The target is a bacterial DUF2288 domain-containing protein.

Target sequence: MAEHPSSIYAKLNLDSGKLTWQEMQPHFARGAIVRVAPGLDLIEVATVMAADETRTLSRWLRDGQVGRATATEARDWHERDPLFWAVVVAPWVLVQEIPSSTEMNDPSRSSPPR

Starting nanobody, numbered sequentially along the chain: QVQLVESGGGLVQPGGSLRLSCAASGFIFEFYGMIWVRQAPGKGPEWIAYISFDNTTTRDDSTKGRFTISRDNAKNTLYLQMTSLKPEDTALYYCARERLGSGEIAYRGPGTQVTVSS

Predicted starting complex, target first:
Amino acid sequence: MAEHPSSIYAKLNLDSGKLTWQEMQPHFARGAIVRVAPGLDLIEVATVMAADETRTLSRWLRDGQVGRATATEARDWHERDPLFWAVVVAPWVLVQEIPSSTEMNDPSRSSPPR
Amino acid sequence: QVQLVESGGGLVQPGGSLRLSCAASGFIFEFYGMIWVRQAPGKGPEWIAYISFDNTTTRDDSTKGRFTISRDNAKNTLYLQMTSLKPEDTALYYCARERLGSGEIAYRGPGTQVTVSS
């Protein structure tokens, strides 16, 4: 059977994990951190990058929903020390900030789907 | 649509120098590694050099350090500086864009001819 984007998604999801800012710092220093906006699915973005879906990726970059982390963002992260979900699409480390209210009983999980 | 257009080729004497350019459009240039490849008549393509998104470079040892890859992200342009040119450097030179992050060629241009002859 041919490999589907959904099986790429599943593999990347299994490879995702949490990072602290301290753990991200070496990757930021080499320019490899890609910040993903809170409204996007991190693993979907990783899947699009792994597949080199140029049109979709270009749209996210142009709209600012995906971008290489800036020095301003790094200073903010240094001060706040948040946690991030992360997944690697080499050489890139894609990160999405976990909101400060990160306890396991997240109210957004109990909301009906739209 | 990805477009790559090379320029700067021509006829040059042995020992001479040449700088090739590759103008890129249709993608966010700074996110992609870029590659120079050459193909001599009757031979397969030969990878020459790679430059990553962060300007880290890798070169094939066969050129003995005579060729330098560089990029200018503000101008969406890739360069190949060639020095100490030899007749065996005669080839069609083309630039290529990697599939994102892979180092593997995904798109390439039509190329520019370099001819080294006395």

All structures and binding outcomes here were computed, and none was measured at the bench.

## Design 1: Ile28 and Arg97

The nanobody received lysine in place of Ile28 in CDR1 and methionine in place of Arg97 in CDR3. Neither original residue had assignable contacts, because the starting baseline could not be placed reliably on the target. The design ranked lower and was dropped. Its placement was also uncertain, leaving no structural explanation.

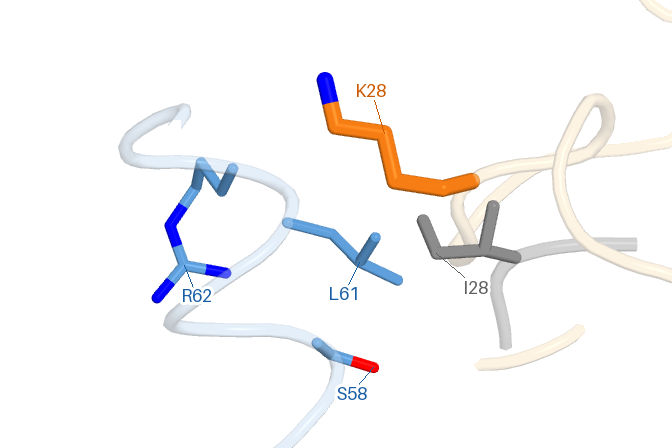
Lysine in place of Ile28 with target Ser58, Leu61 and Arg62, the old side chain gray, the new one orange and target residues blue. Dashes in these pictures mark polar contacts in a single prediction; the text counts only contacts that most of the models share.

## Design 2: Tyr32

Leucine went in place of Tyr32, a CDR1 residue with no established partners. Predicted binding was weaker, so the starting sequence stayed. There was still no dependable binding geometry from which to read a cause.

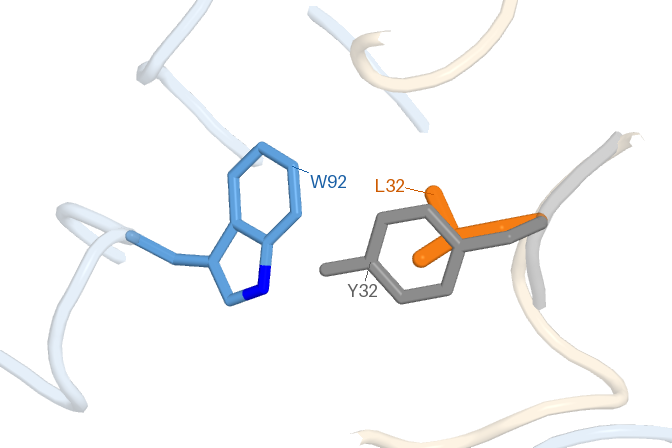
Leucine in place of Tyr32 near target Trp92, with the old binder laid onto the new pose.

## Design 3: Thr58

This design put isoleucine in place of the binder's Thr58 in CDR2, whose contacts were likewise unknown. The ranking hardly moved, and the change was not kept. How the nanobody sat on the target remained unresolved.

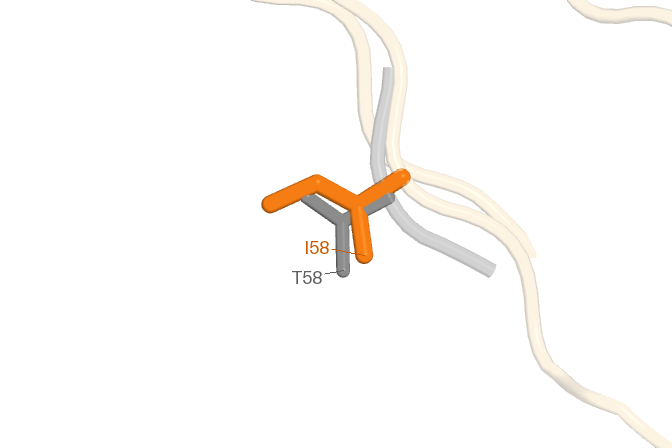
Isoleucine in place of Thr58, with no target residue close enough to draw.

## Design 4: Arg99 and Ser102

CDR3 took lysine in place of Arg99 and aspartate in place of Ser102, neither of which had defined contacts. Predicted binding was far stronger, and this became the baseline. The nanobody now had a credible placement, with Lys99 against Asp52 in a target loop, while Asp102 made no consistent contact. Lysine suits an acidic neighbour, but so does arginine, so the pair may have acted through the shape of CDR3. Neither change can be credited alone.

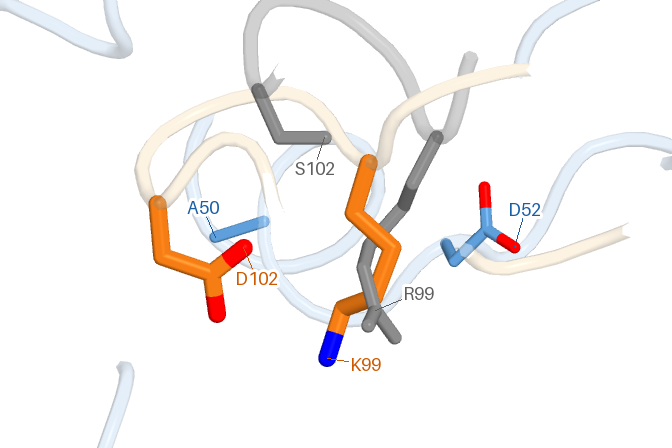
Lysine in place of Arg99 and aspartate in place of Ser102, with target Ala50 and Asp52.

## Design 5: Phe31

Leucine was tried in place of Phe31 in CDR1. The phenylalanine lay among target Val34, Met49, Leu61, Arg68 and Trp92, with a backbone hydrogen bond to Trp92. The design ranked far lower and was set aside.

Leu31 still touched Leu61 and Trp92 and made a backbone hydrogen bond to Arg68, but the nanobody shifted. Its Ile28 gained target Leu57, while Phe53 lost target Ala32 and Pro91, and Lys99 lost Asp52. The smaller side chain probably could not fill the space that held the ring.

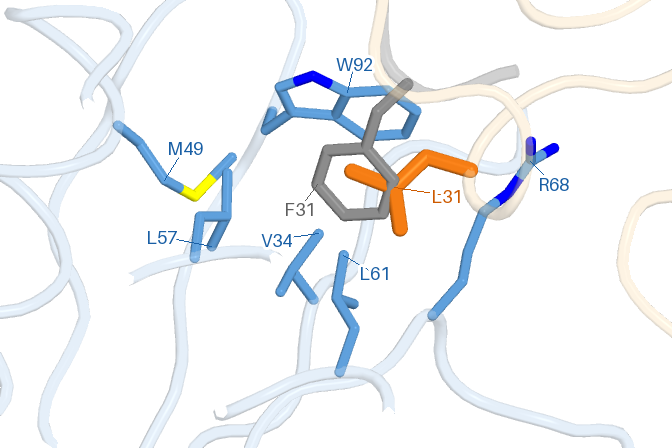
Leucine in place of Phe31, with target Val34, Met49, Leu57, Leu61, Arg68 and Trp92.

## Design 6: Tyr32 and Leu100

Methionine in place of Tyr32 was paired with tryptophan in place of Leu100. The tyrosine only grazed target Asp52, Thr54 and Leu57, whereas the leucine rested against Met49 and Trp92. Predicted binding was much weaker, and the baseline stood. No reliable complex emerged. Tryptophan may have been too bulky for the leucine's site, though losing the tyrosine could also have mattered.

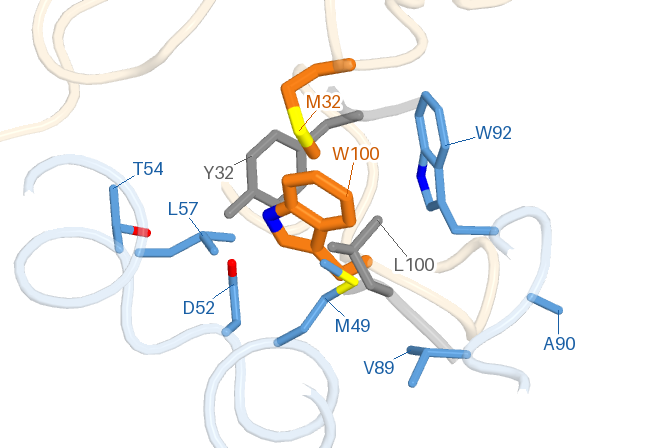
Tryptophan in place of Leu100 and methionine in place of Tyr32, with target residues including Met49, Asp52 and Trp92.

## Design 7: Ile28

Next came glutamine in place of Ile28, which leaned on Ser58 and Leu61 of a target helix. The design ranked about level with the baseline, and isoleucine stayed. Gln28 retained only the Leu61 contact, suggesting that this position did not require a strictly hydrophobic side chain.

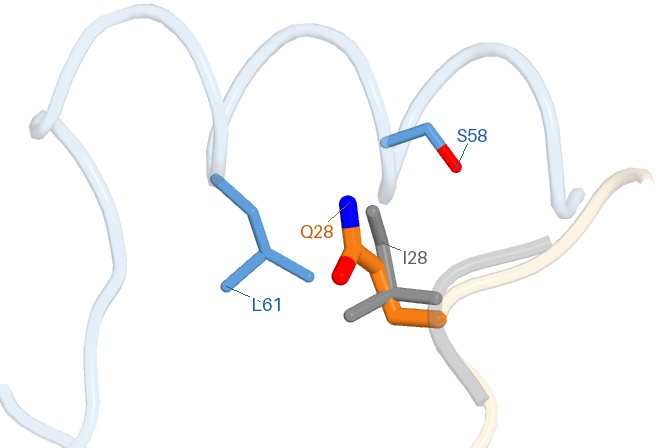
Glutamine in place of Ile28, beside target Ser58 and Leu61.

## Design 8: Gly26 and Tyr32

CDR1 received histidine in place of Gly26 and tryptophan in place of Tyr32. The glycine had brushed target Thr54, and the tyrosine had lightly met Asp52, Thr54 and Leu57. This pair ranked far lower and was discarded. The nanobody bound differently in the model, with Trp32 on target Pro91 and Trp92 and His26 lacking a stable partner. Added bulk at either position may have disfavored the earlier arrangement.

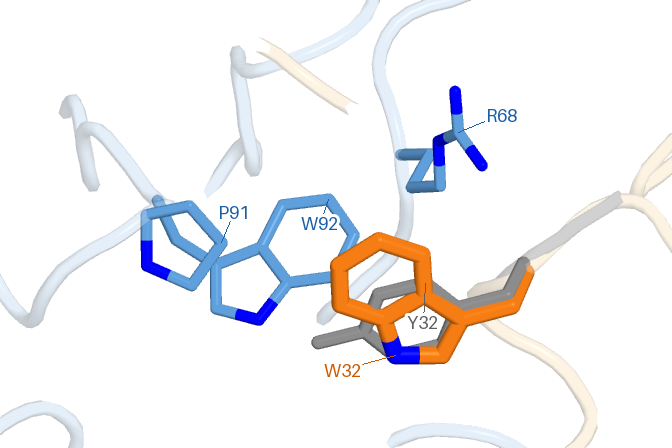
Tryptophan in place of Tyr32 with target Arg68, Pro91 and Trp92, the old binder laid onto the new pose.

## Design 9: Phe53

Tryptophan went in place of Phe53, the CDR2 residue nestled against target Gly31, Ala32, Arg68, Pro91 and Trp92. Predicted binding was far weaker, so phenylalanine was retained. The variant could not be positioned with confidence. A site bordered by glycine, alanine and proline lets a ring approach the backbone closely, and perhaps left no room for an indole.

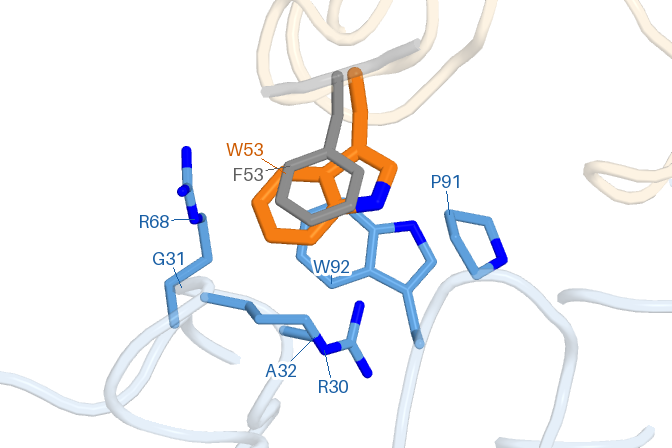
Tryptophan in place of Phe53, laid onto the earlier pose, with target residues including Gly31, Ala32, Pro91 and Trp92.

## Design 10: Phe31

Here the change was arginine in place of Phe31, whose ring contacted target Val34, Met49, Leu61, Arg68 and Trp92. It ranked far below the baseline and went no further. The complex lost its defined geometry, plausibly because a positive charge is costly to bury among hydrophobic residues and beside Arg68.

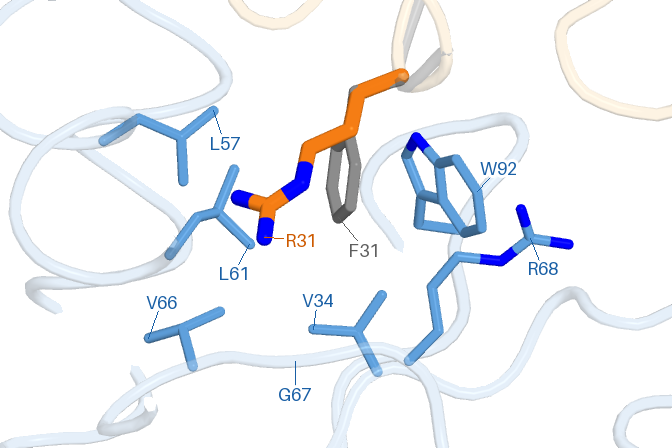
Arginine in place of Phe31, laid onto the earlier pose, with target residues including Val34, Leu61, Arg68 and Trp92.

## Design 11: Lys99 and Gly101

This design combined valine in place of Lys99 with histidine in place of Gly101. The lysine lay against target Asp52, and the glycine shared a main-chain hydrogen bond with target Ala90. Predicted binding was much weaker, and neither change was kept.

Val99 still touched Asp52, and His101 preserved the hydrogen bond while reaching target Ala50 and Val89, so the contacts alone did not explain the drop. Losing a positive charge near Asp52, or glycine's backbone freedom, could have been responsible.

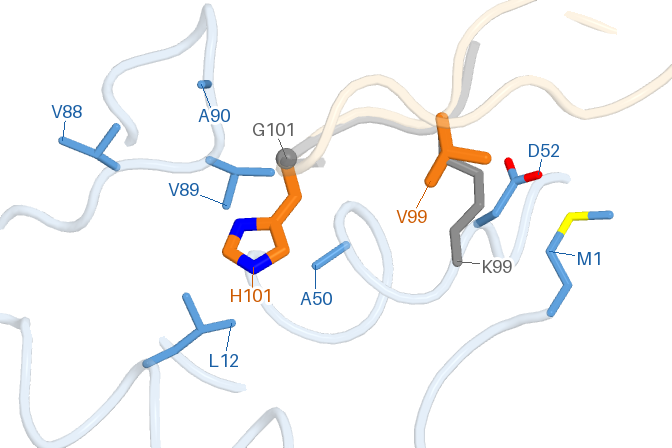
Histidine in place of Gly101 and valine in place of Lys99, with target residues including Ala50, Asp52, Val89 and Ala90.

## Design 12: Arg97

Histidine was put in place of Arg97, which formed a salt bridge with target Asp52. The ranking fell sharply, and arginine stayed. His97 had no lasting target contact, and the binder also lost the contacts of Ile28 with Ser58 and Lys99 with Asp52. Short and mostly neutral, histidine presumably could not supply a charge pair that helped seat the nanobody.

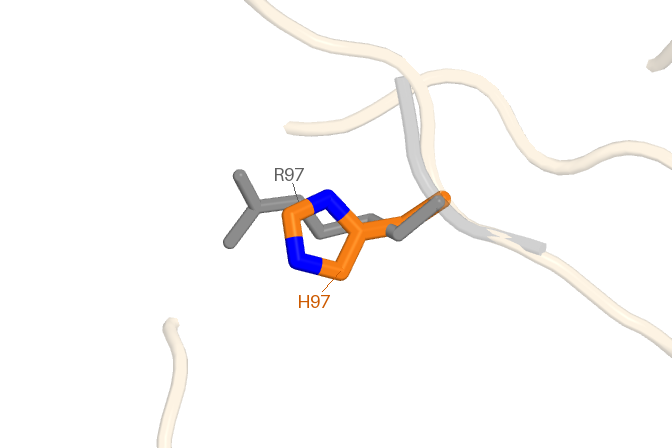
Histidine in place of Arg97, with the old binder laid onto the new pose and no target residue near enough to draw.

## Design 13: Phe31 and Phe53

Lysine in place of Phe31 came with tyrosine in place of Phe53. Both original rings touched target Arg68 and Trp92, with Phe31 extending to Val34, Met49 and Leu61, and Phe53 to Gly31, Ala32 and Pro91. Predicted binding was far weaker, leaving the baseline unchanged. No trustworthy placement remained. A buried charge at 31 would echo the arginine result, but the tyrosine hydroxyl's effect could not be separated.

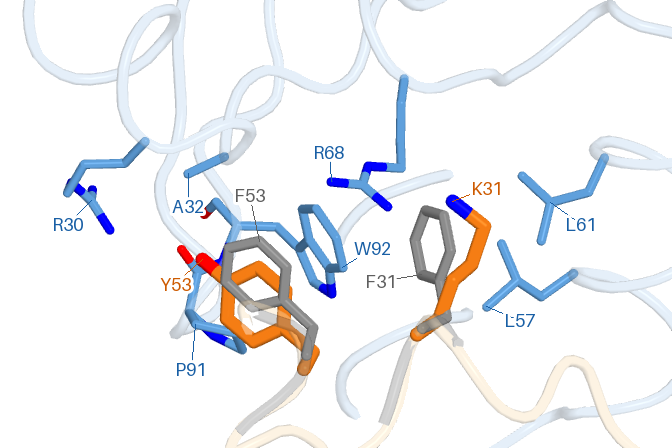
Lysine in place of Phe31 and tyrosine in place of Phe53, laid onto the earlier pose, with target residues including Ala32, Leu61, Arg68 and Trp92.

## Design 14: Glu98

Leucine was tried in place of Glu98, a CDR3 residue without a consistent target partner. The design ranked higher and became the baseline. Leu98 had no regular partner either, so direct contacts did not account for the gain. Removing a negative charge between Arg97 and Lys99 may have eased their approach to target Asp52, or leucine may have steadied the loop.

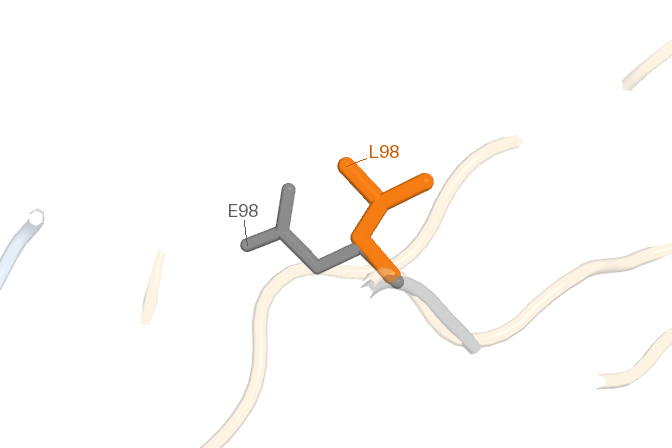
Leucine in place of Glu98, with no target residue close enough to draw.

## Design 15: Gly101

Phenylalanine went in place of Gly101, whose backbone was hydrogen bonded to that of target Ala90. Predicted binding was weaker, and glycine was retained. Phe101 kept the bond and met target Leu12, Ala50 and Val89, while the binder's Phe53 lost target Arg68. As in the design with histidine here, extra contacts came with a poorer result, perhaps because a large side chain strained the loop.

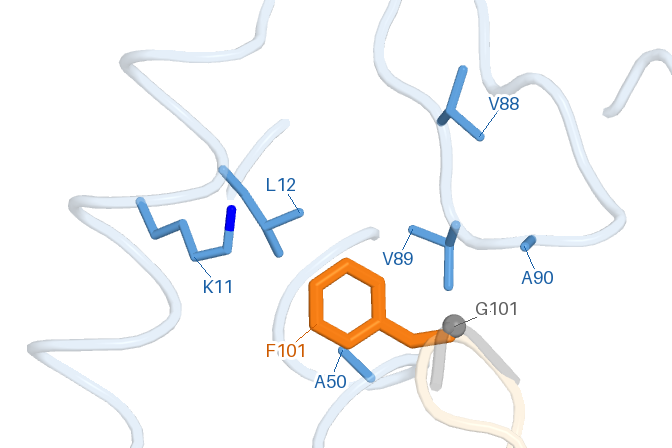
Phenylalanine in place of Gly101, with target residues including Leu12, Ala50, Val89 and Ala90.

## Design 16: Ile28 and Lys99

This design carried leucine in place of Ile28 and arginine in place of Lys99. The isoleucine had contacted target Ser58 and Leu61, and the lysine Asp52. It ranked lower and was not adopted. Leu28 only skimmed Leu61, Arg99 stayed against Asp52, and the binder's Phe31 regained target Met49, a contact absent from this baseline. Looser packing at 28 or a preference for lysine at 99 could each explain the result.

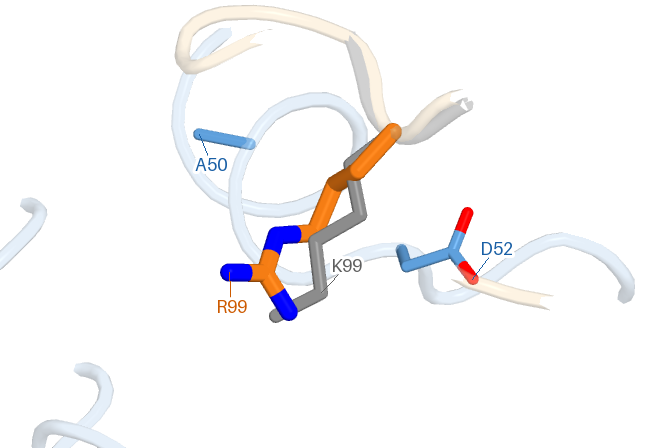
Arginine in place of Lys99, with target Ala50 and Asp52.

## Design 17: Ile28 and Arg97

Tyrosine in place of Ile28 accompanied lysine in place of Arg97. The isoleucine sat on target Ser58 and Leu61, and the arginine paired with Asp52. Predicted binding was essentially unchanged, so the baseline held.

Tyr28 touched Leu61 and made a backbone hydrogen bond to Ser58, while Lys97 maintained the salt bridge. The binder's Phe27 and Phe31 picked up target Thr54 and Met49, respectively. Set beside the histidine result, this suggested that 97 needed a long, positive side chain more than arginine specifically.

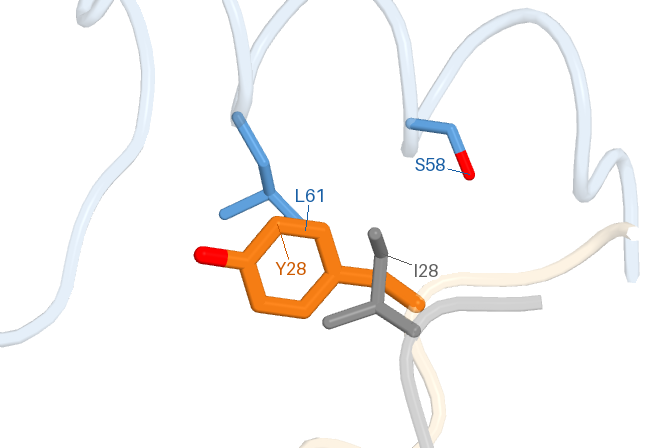
Tyrosine in place of Ile28, beside target Ser58 and Leu61.

## Design 18: Thr56

Serine was put in place of Thr56, a CDR2 residue with no persistent target contact. The design ranked about the same and was not carried forward. Ser56 also stayed out of the interface, where a missing methyl group probably mattered little.

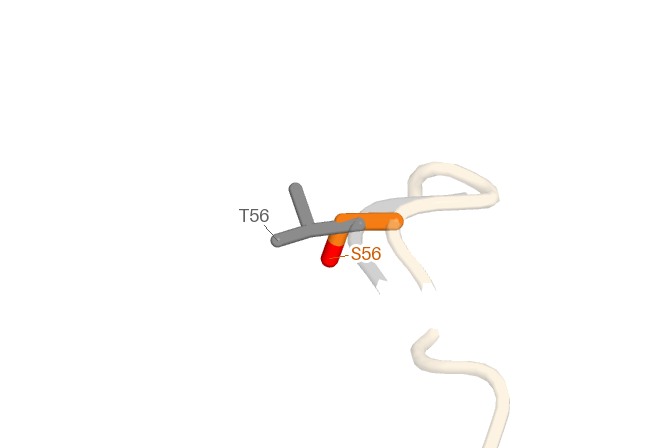
Serine in place of Thr56, with no target residue close enough to draw.

## The resulting nanobody

Design 14 was the best overall, with leucine in place of Glu98, lysine in place of Arg99 and aspartate in place of Ser102. It ranked far above the start and had a confidently predicted interface.

Final sequence: QVQLVESGGGLVQPGGSLRLSCAASGFIFEFYGMIWVRQAPGKGPEWIAYISFDNTTTRDDSTKGRFTISRDNAKNTLYLQMTSLKPEDTALYYCARLKLGDGEIAYRGPGTQVTVSS

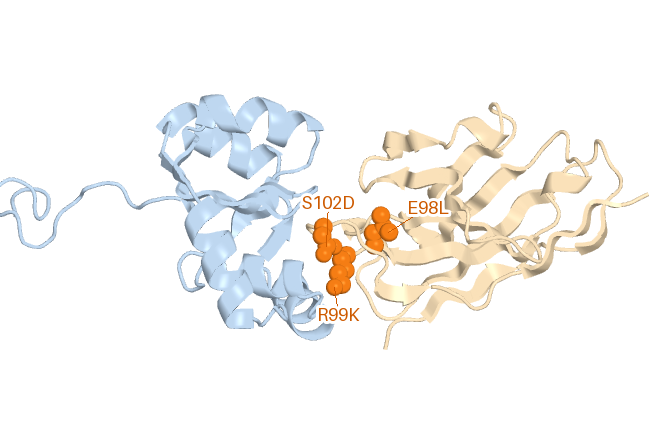
The whole final complex, with the target pale blue, the binder pale orange and side chains that differ from the start as orange spheres.

The predictions favored phenylalanine at binder positions 31 and 53 and leucine at 100, all gathered around target Trp92. Phe31 also lay against Val34, Leu57, Leu61 and Arg68, Phe53 covered the loops at Gly31, Ala32 and Pro91, and Leu100 met Met49. Target Asp52 was best served by a long, positive side chain at 97 and lysine at 99, with leucine preferred to glutamate between them. Glycine at 101 sufficed for the backbone hydrogen bond to target Ala90. Position 28 was more permissive, accepting glutamine or tyrosine in designs that kept it against Leu61.

The modelled results argued against leucine or a positive charge at 31, tryptophan at 53, losing the salt bridge at 97, and bulk at 101, even when that bulk added contacts. Every design that replaced Tyr32 also ranked lower, although most carried a second change, so the predictions favored keeping that tyrosine too.